Nanobody substitutions against bacterial translation initiation factor IF-3

Target, IF-3: MTKKARINESIRVPEVRLIGADGSQVGIVPTEEAISQARESGLDLVEVAPDGKPPVCKIMDYGKYMYELSKKEKRARKRQHVVHLKEIQLKPKINDHDYLIKLKRARQFLERSHKVKVTVQFRGREMAHTEVGQRLLARMKDDLQEVGVLEQGGRMEGRRLVAIFSPKT

Starting nanobody, numbered sequentially along the chain: QVQLQESGGGLVQAGGSLRLSCAASAAGFSLYRFGWYRQAPGKERAAAAAAGRGGSTYAADSVKGRFTISRDNAKNTVYLQMNSLKPEDTAVYYCAAFDVSRGGRFYWGQGTQVTVSS

The predicted pose of the binder on its target:
């Protein structure tokens, strides 16, 4: 969880840029007056953009806002299924036919919301040309861009160049 | 919902006085917090004065002691008495109503020009 927003009397600046509960921009308002407006309506003054000059604050029901956030988190957690890390191994000199087979498999895993670990396995003498593997991973990044995001870029682990792709869905 | 109409703006010399009026047309006048806001050329709109439902008042530091807000619940009217006017008080002055019963909705008048010459 990120830091809690400052609300009401915890907002210690002399002036705020005030947004009404209806989303309208009110203008520059002394903090004490903005708090009074919120209090009279049974609402809270919530600092929504602390980096503003002056900070941006909105009148809202903070308790209701936090309740709705908690509810969204529960629904997101329920939709989250077990994410598996699937593995695909490539040779540095893979031909186009075999590459497309591996690509199709990686796409299927990502479409099913699995992460994909792509490993380019070098033999000893092939270690002289590891840039071939980097080019393969760059190609696969482009070819998978509609269904996945490169989470961890190519990193050598012994004789293996390893990358991890995460699903966009 | 409330309709607001400002009046009383105009041209005045520095040191002079003006009284702005804001006539409200809606039933339930006592349910609103009223304020006067102003927007000077090239500046953001800012609060000048406010009057709560129970009679409490607020004035911004820049106008404290010079501007007095009042409300007449019987006449559905809010006033802004402006004394010791300065050229920097030149702005469009807006009456605003804040509906405390409907989740904080703001209603605005069309504004009245106040120009203070030196």
């Amino acid at each position: 969880m990120t830091k809690k927003a400052r609300i009401n009397e915890s907002i210690r600046v002399p002036e705020v840029r005030l947004i009404g509960a209806d989303g309208s921009q009110v203008g520059i308002v002394p903090t004490e007056e903005a708090i009074s407006q919120a209090r009279e309506s049974g609402l809270d003054l919530v600092e929504v953009a602390p980096d503003g000059k002056p900070p941006v604050c909105k009148i809202m029901d903070y308790g209701k806002y936090m309740y709705e956030l908690s509810k969204k988190e529960k629904r997101a957690r329920k939709r989250q299924h077990v994410v598996h890390l699937k593995e695909i191994q490539l040779k540095p000199k893979i031909n186009d036919h075999d590459y497309l087979i591996k690509l199709k498999r990686a796409r299927q895993f990502l479409e099913r919301s699995h992460k994909v670990k792509v490993t380019v396995q070098f033999r000893g003498r092939e270690m002289a040309h590891t840039e071939v593997g980097q080019r393969l991973l760059a190609r696969m990044k482009d070819d998978l861009q509609e269904v996945g995001v490169l989470e961890q870029g190519g990193r050598m682990e012994g004789r293996r160049l390893v990358a991890i792709f995460s699903p966009k869905t | 919902q409330v309709q607001l109409q400002e009046s009383g703006g105009g041209l005045v010399q520095a040191g002079g006085s003006l009284r702005l009026s804001c006539a409200a047309s809606a039933a339930g006048f006592s349910l609103y917090r009223f304020g006067w806001y102003r927007q000077a050329p090239g500046k953001e709109r800012a609060a000048a004065a406010a009057a709560g439902r129970g009679g409490s008042t607020y004035a911004a530091d820049s106008v404290k002691g010079r501007f007095t807000i009042s409300r007449d619940n019987a006449k559905n009217t809010v006033y802004l008495q402006m004394n010791s006017l300065k050229p920097e008080d030149t702005a469009v002055y807006y009456c605003a109503a804040f509906d405390v019963s409907r989740g904080g909705r703001f209603y605005w008048g069309q504004g009245t020009q106040v120009t203070v010459s030196s």

All structures and binding outcomes here come from computed models of the interface, not from measurements.

What does Phe98Val in the nanobody's CDR3 do?

Result: Predicted binding is improved. Phe98 lies against the target's Gln37 and Ile59, whereas valine only grazes Gln37 and Ser41. Binder Phe106 loses its packing on Gln37, but binder Arg33 gains a hydrogen bond to target Ser36 and binder Arg53 engages target Glu40. The smaller side chain may let the loops settle closer. Val98 is carried forward.

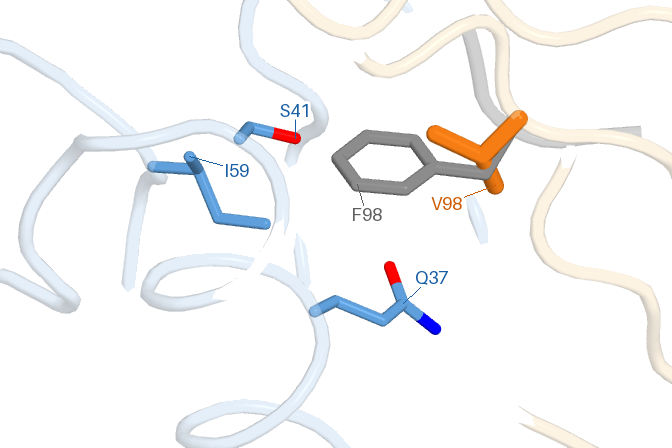
Phe98Val near target Gln37, Ser41 and Ile59, with the old side chain gray, the new one orange and target residues blue. Here and below, any dashes link polar atoms that lie close in one sampled model; the text counts only contacts that most of the models share.

How does Arg33Tyr in CDR1 compare with the best design so far?

Result: It ranks far lower. Arg33 forms salt bridges with Glu33 and Glu40 on a target helix and rests against Ser36 and Gln37. Tyrosine has no positive charge to offer these acids, which probably explains why no reliable complex is modelled.

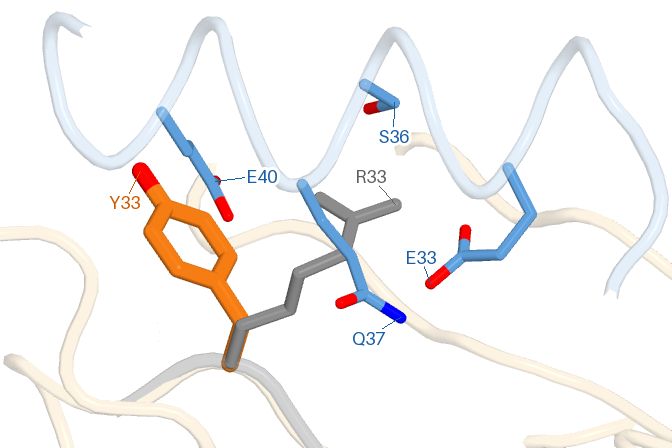
Arg33Tyr overlaid on the earlier pose, with target Glu33, Ser36, Gln37 and Glu40.

What follows from Arg105Glu in CDR3?

Result: The substitution is computed to be strongly unfavorable. Arg105 only brushes the target's loop residue Asp22, yet the variant has no dependable placement. Repulsion between the acids is plausible, though so light a contact explains little.

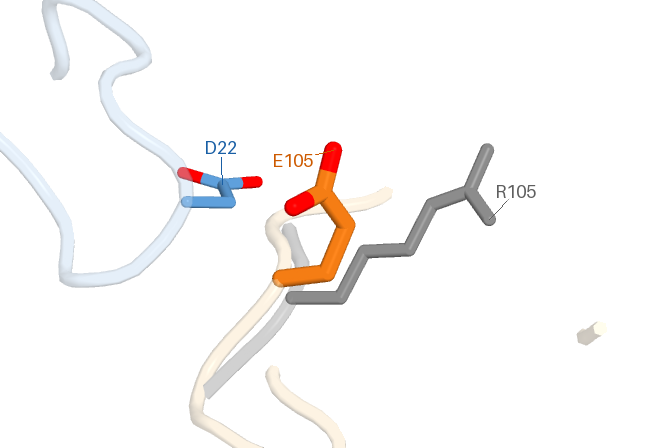
Arg105Glu overlaid on the earlier pose, near target Asp22.

How does Gly103Phe fare in the same loop?

Result: Predicted binding is essentially unchanged. Glycine skims target Ala21 and Leu43, and phenylalanine skims Ala21 and Asp22. The ring seems to find room but no useful packing, and Gly103 stays.

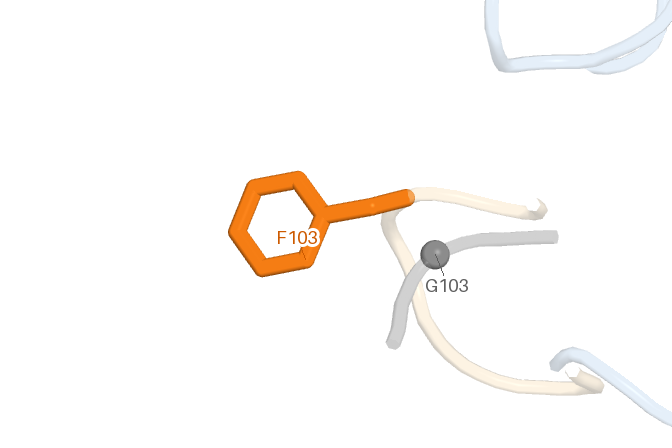
Gly103Phe, with no target residue close enough to be drawn.

What about Gly52Glu + Gly54Ser in CDR2?

Result: Predicted binding is greatly reduced. Both glycines sit at the edge of contact with target Glu40, and the variant's position becomes uncertain. An added acid could repel Glu40, or the loop may need glycine's flexibility; neither substitution is tested alone.

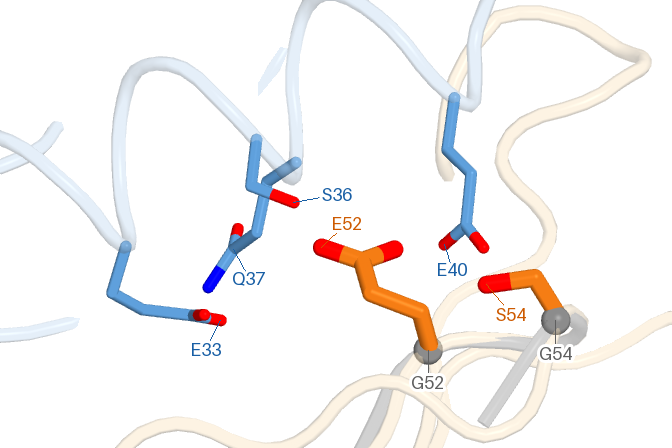
Gly52Glu + Gly54Ser overlaid on the earlier pose, with target Glu33, Ser36, Gln37 and Glu40.

What is the effect of Arg33Lys?

Result: This design ranks lower. Lysine keeps the salt bridges to target Glu33 and Glu40 and the hydrogen bond to Ser36. However, it no longer packs against Ser36, and binder Arg53 loses its hold on Glu40. Charge appears to preserve the pose, while arginine's broader tip may fit the helix better.

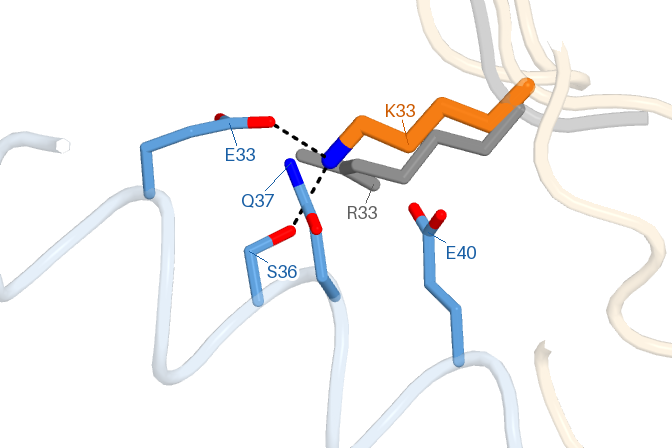
Arg33Lys with target Glu33, Ser36, Gln37 and Glu40.

Where does Gly52Pro + Tyr58Ala in CDR2 rank?

Result: It ranks much lower, without a trustworthy pose. Alanine removes the ring that covers target Glu32, Glu33 and Ser36, while proline restricts the backbone near Glu40. Either could be responsible.

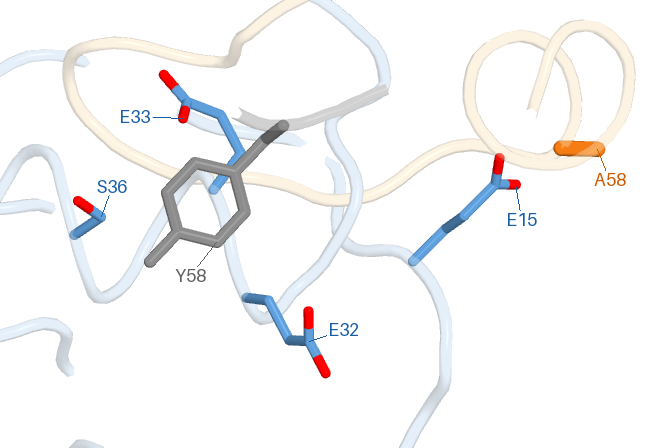
Tyr58Ala overlaid on the earlier pose, with target Glu15, Glu32, Glu33 and Ser36.

And Tyr58Asp + Gly104Arg?

Result: The pair is computed to be very unfavorable, and the model cannot settle on a complex. Aspartate would face target Glu32 and Glu33, while arginine adds bulk where CDR3 passes target Ala21, Asp22 and Ser41. Repulsion and crowding are both possible.

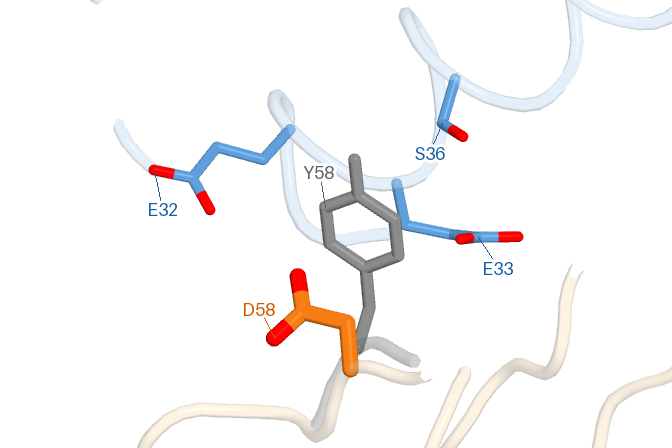
Tyr58Asp overlaid on the earlier pose, with target Glu32, Glu33 and Ser36.

What happens with Arg33Glu?

Result: Predicted binding is sharply reduced, and no convincing pose emerges. Reversing the charge probably turns the attraction to target Glu33 and Glu40 into repulsion.

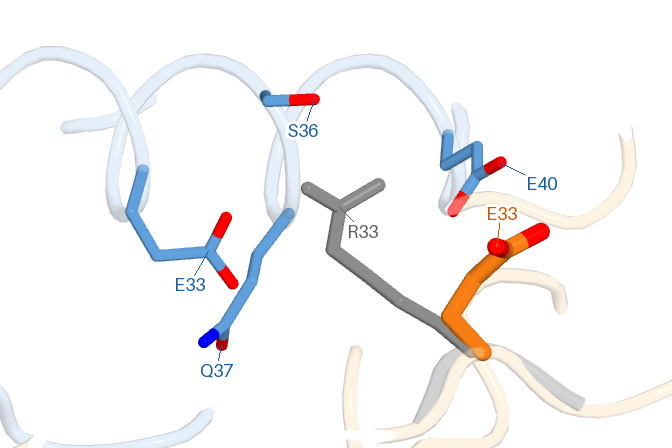
Arg33Glu overlaid on the earlier pose, with target Glu33, Ser36, Gln37 and Glu40.

How does Gly104Glu do?

Result: The design ranks far lower and cannot be placed reliably. Gly104 makes only light contact with target Ala21, Asp22 and Ser41. Since the design containing arginine here also ranks far lower, lack of space may matter more than charge.

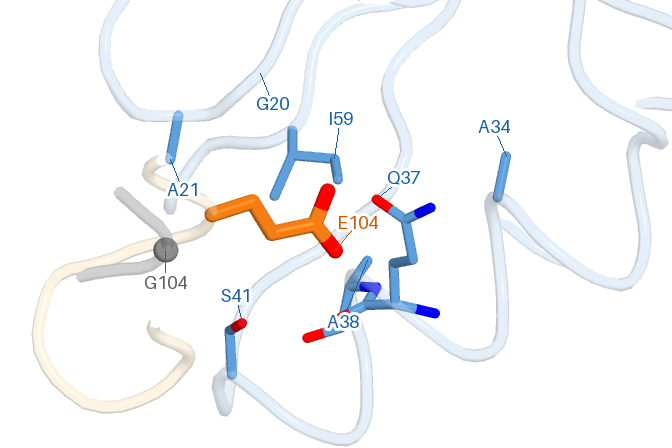
Gly104Glu overlaid on the earlier pose, with target residues including Gly20, Ala21, Gln37 and Ser41.

What does Phe106Glu change in CDR3?

Result: It is computed to be highly unfavorable. Phe106 covers the target's strand residues Gly20 and Val26, and its backbone hydrogen-bonds to Asp22. Glutamate keeps only glancing contacts, and binder Arg33 and Arg53 loosen their contacts with the helix. This patch seems to need a nonpolar surface against it.

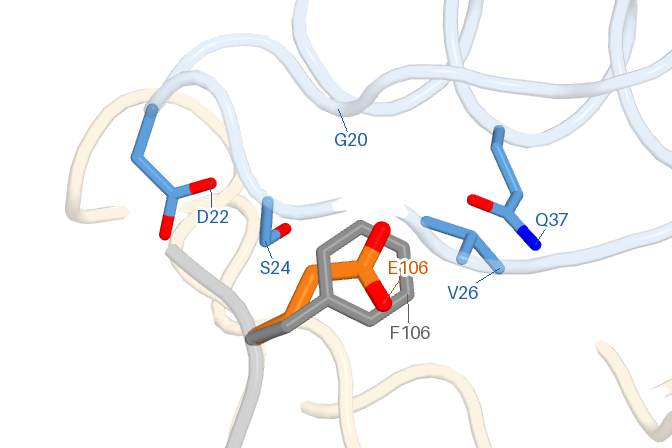
Phe106Glu with target Gly20, Asp22, Ser24, Val26 and Gln37.

How does Arg33His compare?

Result: Predicted binding is much reduced, with the pose left in doubt. Histidine is shorter than arginine and mostly neutral, so it is unlikely to bridge target Glu33 and Glu40.

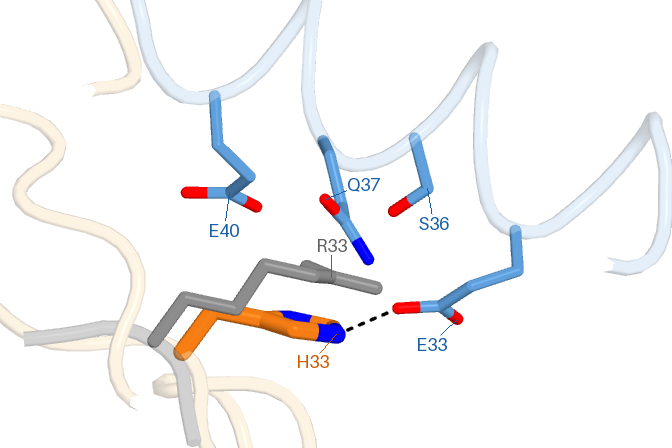
Arg33His with target Glu33, Ser36, Gln37 and Glu40.

What comes of Tyr58Arg?

Result: This design ranks higher. Arginine packs against target Glu32 and Glu33 as tyrosine does, and adds a salt bridge to Glu32 and a hydrogen bond to Ser36. Matching the helix's negative charge apparently outweighs the loss of binder Arg33's bond to Ser36 and binder Arg53's packing on Glu40. Arg58 joins Val98 in the best design so far.

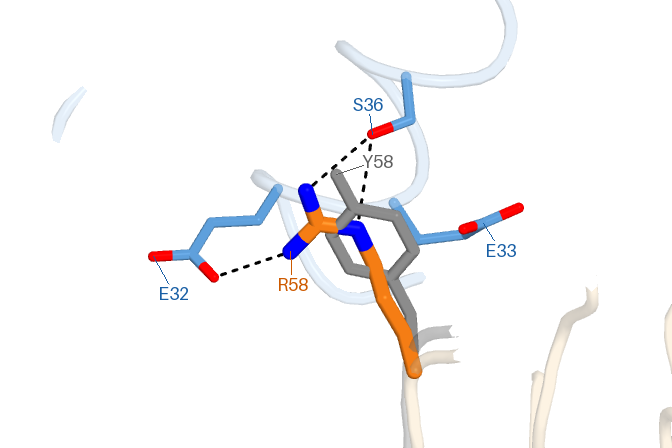
Tyr58Arg with target Glu32, Glu33 and Ser36.

What do Arg53Thr + Val98Leu, in CDR2 and CDR3, do together?

Result: The combination is computed to be favorable. Thr53 retains Arg53's backbone hydrogen bond to target Glu40, and Leu98 presses against Gln37, which valine hardly reaches. Packing is lost between binder Arg33 and target Ser36, and between binder Ala50 and target Glu33. Leucine may fill the space better, but its effect is not separated from threonine's. Both are carried forward.

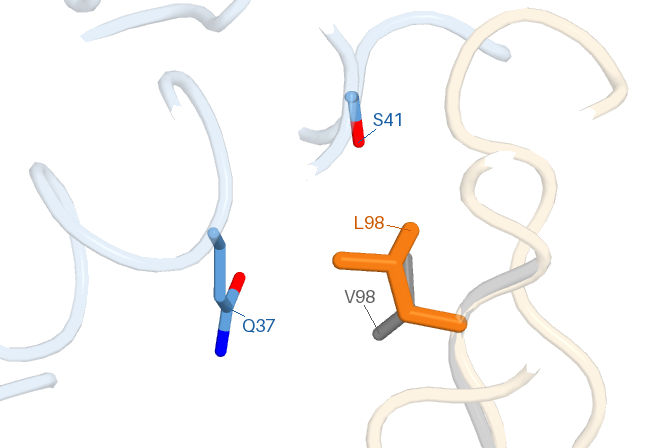
Val98Leu with target Gln37 and Ser41.

What is the outcome of Phe106Tyr?

Result: It ranks about level with the best design so far. Tyrosine preserves the contacts with target Gly20, Val26 and Asp22, and adds packing on Ser24 and a hydrogen bond to Gln37. Binder Ala50 also regains its packing on target Glu33. The extra contacts bring no clear predicted gain, so Phe106 remains.

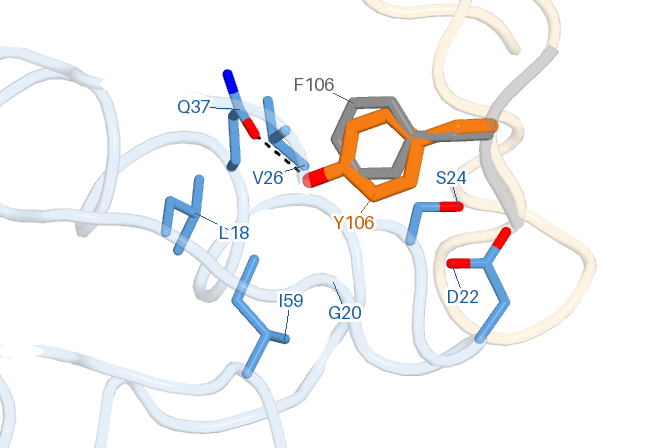
Phe106Tyr with target residues including Gly20, Asp22, Ser24, Val26 and Gln37.

How does Arg33Gln + Phe106Leu fare?

Result: Predicted binding is greatly reduced, and no firm pose is found. Glutamine cannot form salt bridges with target Glu33 and Glu40, and leucine offers Gly20 and Val26 less surface than a ring. The earlier substitutions at binder position 33 suggest that the lost charge could suffice, leaving leucine's effect unknown.

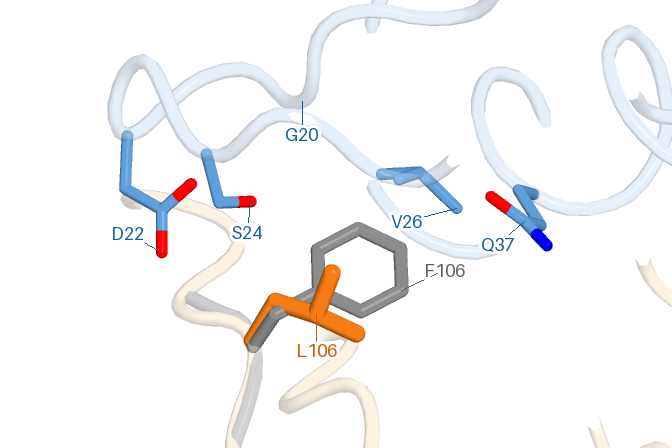
Phe106Leu overlaid on the earlier pose, with target Gly20, Asp22, Ser24, Val26 and Gln37.

What about Ala50Lys in CDR2?

Result: The variant ranks far lower and lacks a credible pose. Ala50 lies just within reach of target Glu33. Lysine would complement that charge, so the likelier problem is fitting a long side chain into a tight space.

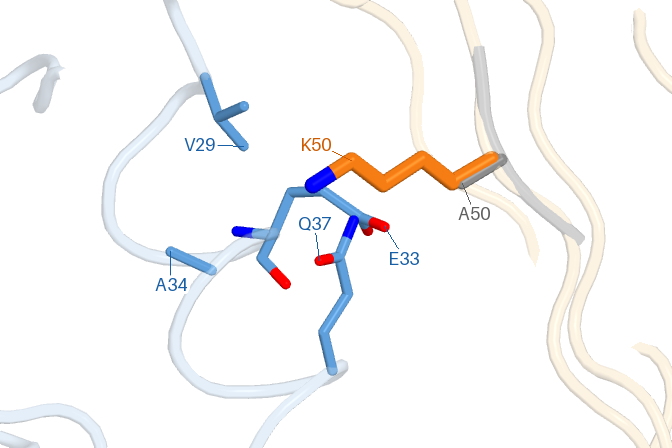
Ala50Lys overlaid on the earlier pose, with target Val29, Glu33, Ala34 and Gln37.

Where does Arg33Ser + Arg58Lys rank?

Result: It ranks much lower, with no well-defined complex. Serine gives up the salt bridges to target Glu33 and Glu40. Lysine stays positive but may not reproduce Arg58's contacts with Glu32, Glu33 and Ser36. The loss cannot be assigned to either alone.

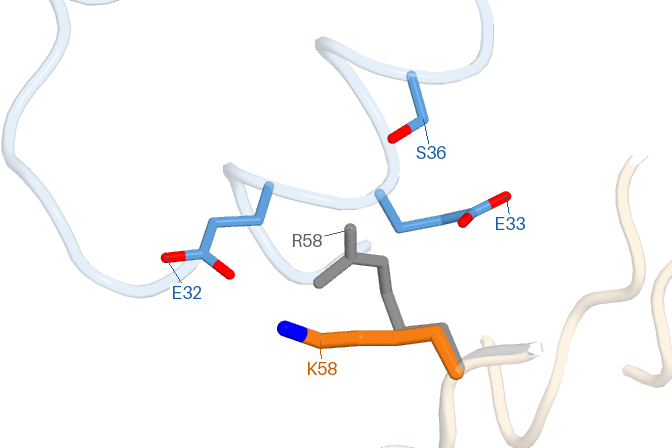
Arg58Lys overlaid on the earlier pose, with target Glu32, Glu33 and Ser36.

The best design overall carries Arg53Thr + Tyr58Arg + Phe98Leu. It ranks far higher than the starting nanobody, and its interface is predicted with confidence.

Final sequence: QVQLQESGGGLVQAGGSLRLSCAASAAGFSLYRFGWYRQAPGKERAAAAAAGTGGSTRAADSVKGRFTISRDNAKNTVYLQMNSLKPEDTAVYYCAALDVSRGGRFYWGQGTQVTVSS

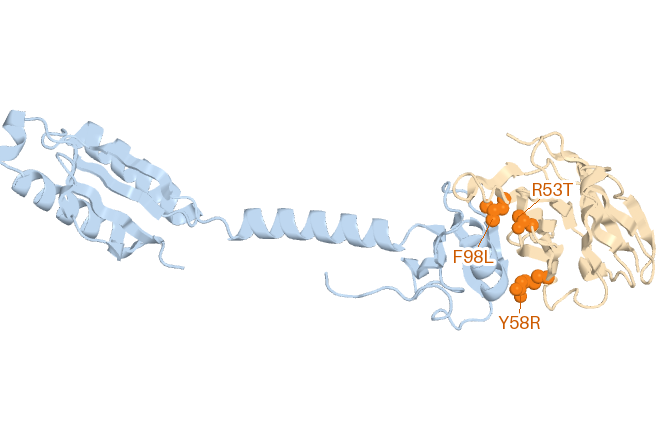
The whole final complex, with the target pale blue, the binder pale orange and side chains that differ from the start as orange spheres.

What does this target want from a binder?

The predictions favor long, positive side chains facing the target's acidic helix: binder Arg33 for Glu33 and Glu40, and Arg58 for Glu32, Glu33 and Ser36. They also favor an aromatic ring at binder position 106, either phenylalanine or tyrosine, over target Gly20 and Val26. Near target Gln37, valine at binder position 98 ranks above phenylalanine, and leucine paired with Thr53 ranks higher still.

The rest of the modelled interface is not varied. Binder Val100 rests on target Glu40, while the framework meets the target's strands: Tyr37 and Trp108 lie against Val26, Glu44 pairs with Arg17, and Arg45 and Ala47 make backbone hydrogen bonds with Ile28.

The predictions argue against replacing binder Arg33, even with lysine, and against glutamate at binder positions 104, 105 and 106. They favor leaving Ala50 and Gly104 small and, less certainly, keeping Gly52 and Gly54. Positive charge appears to help only where there is room for it.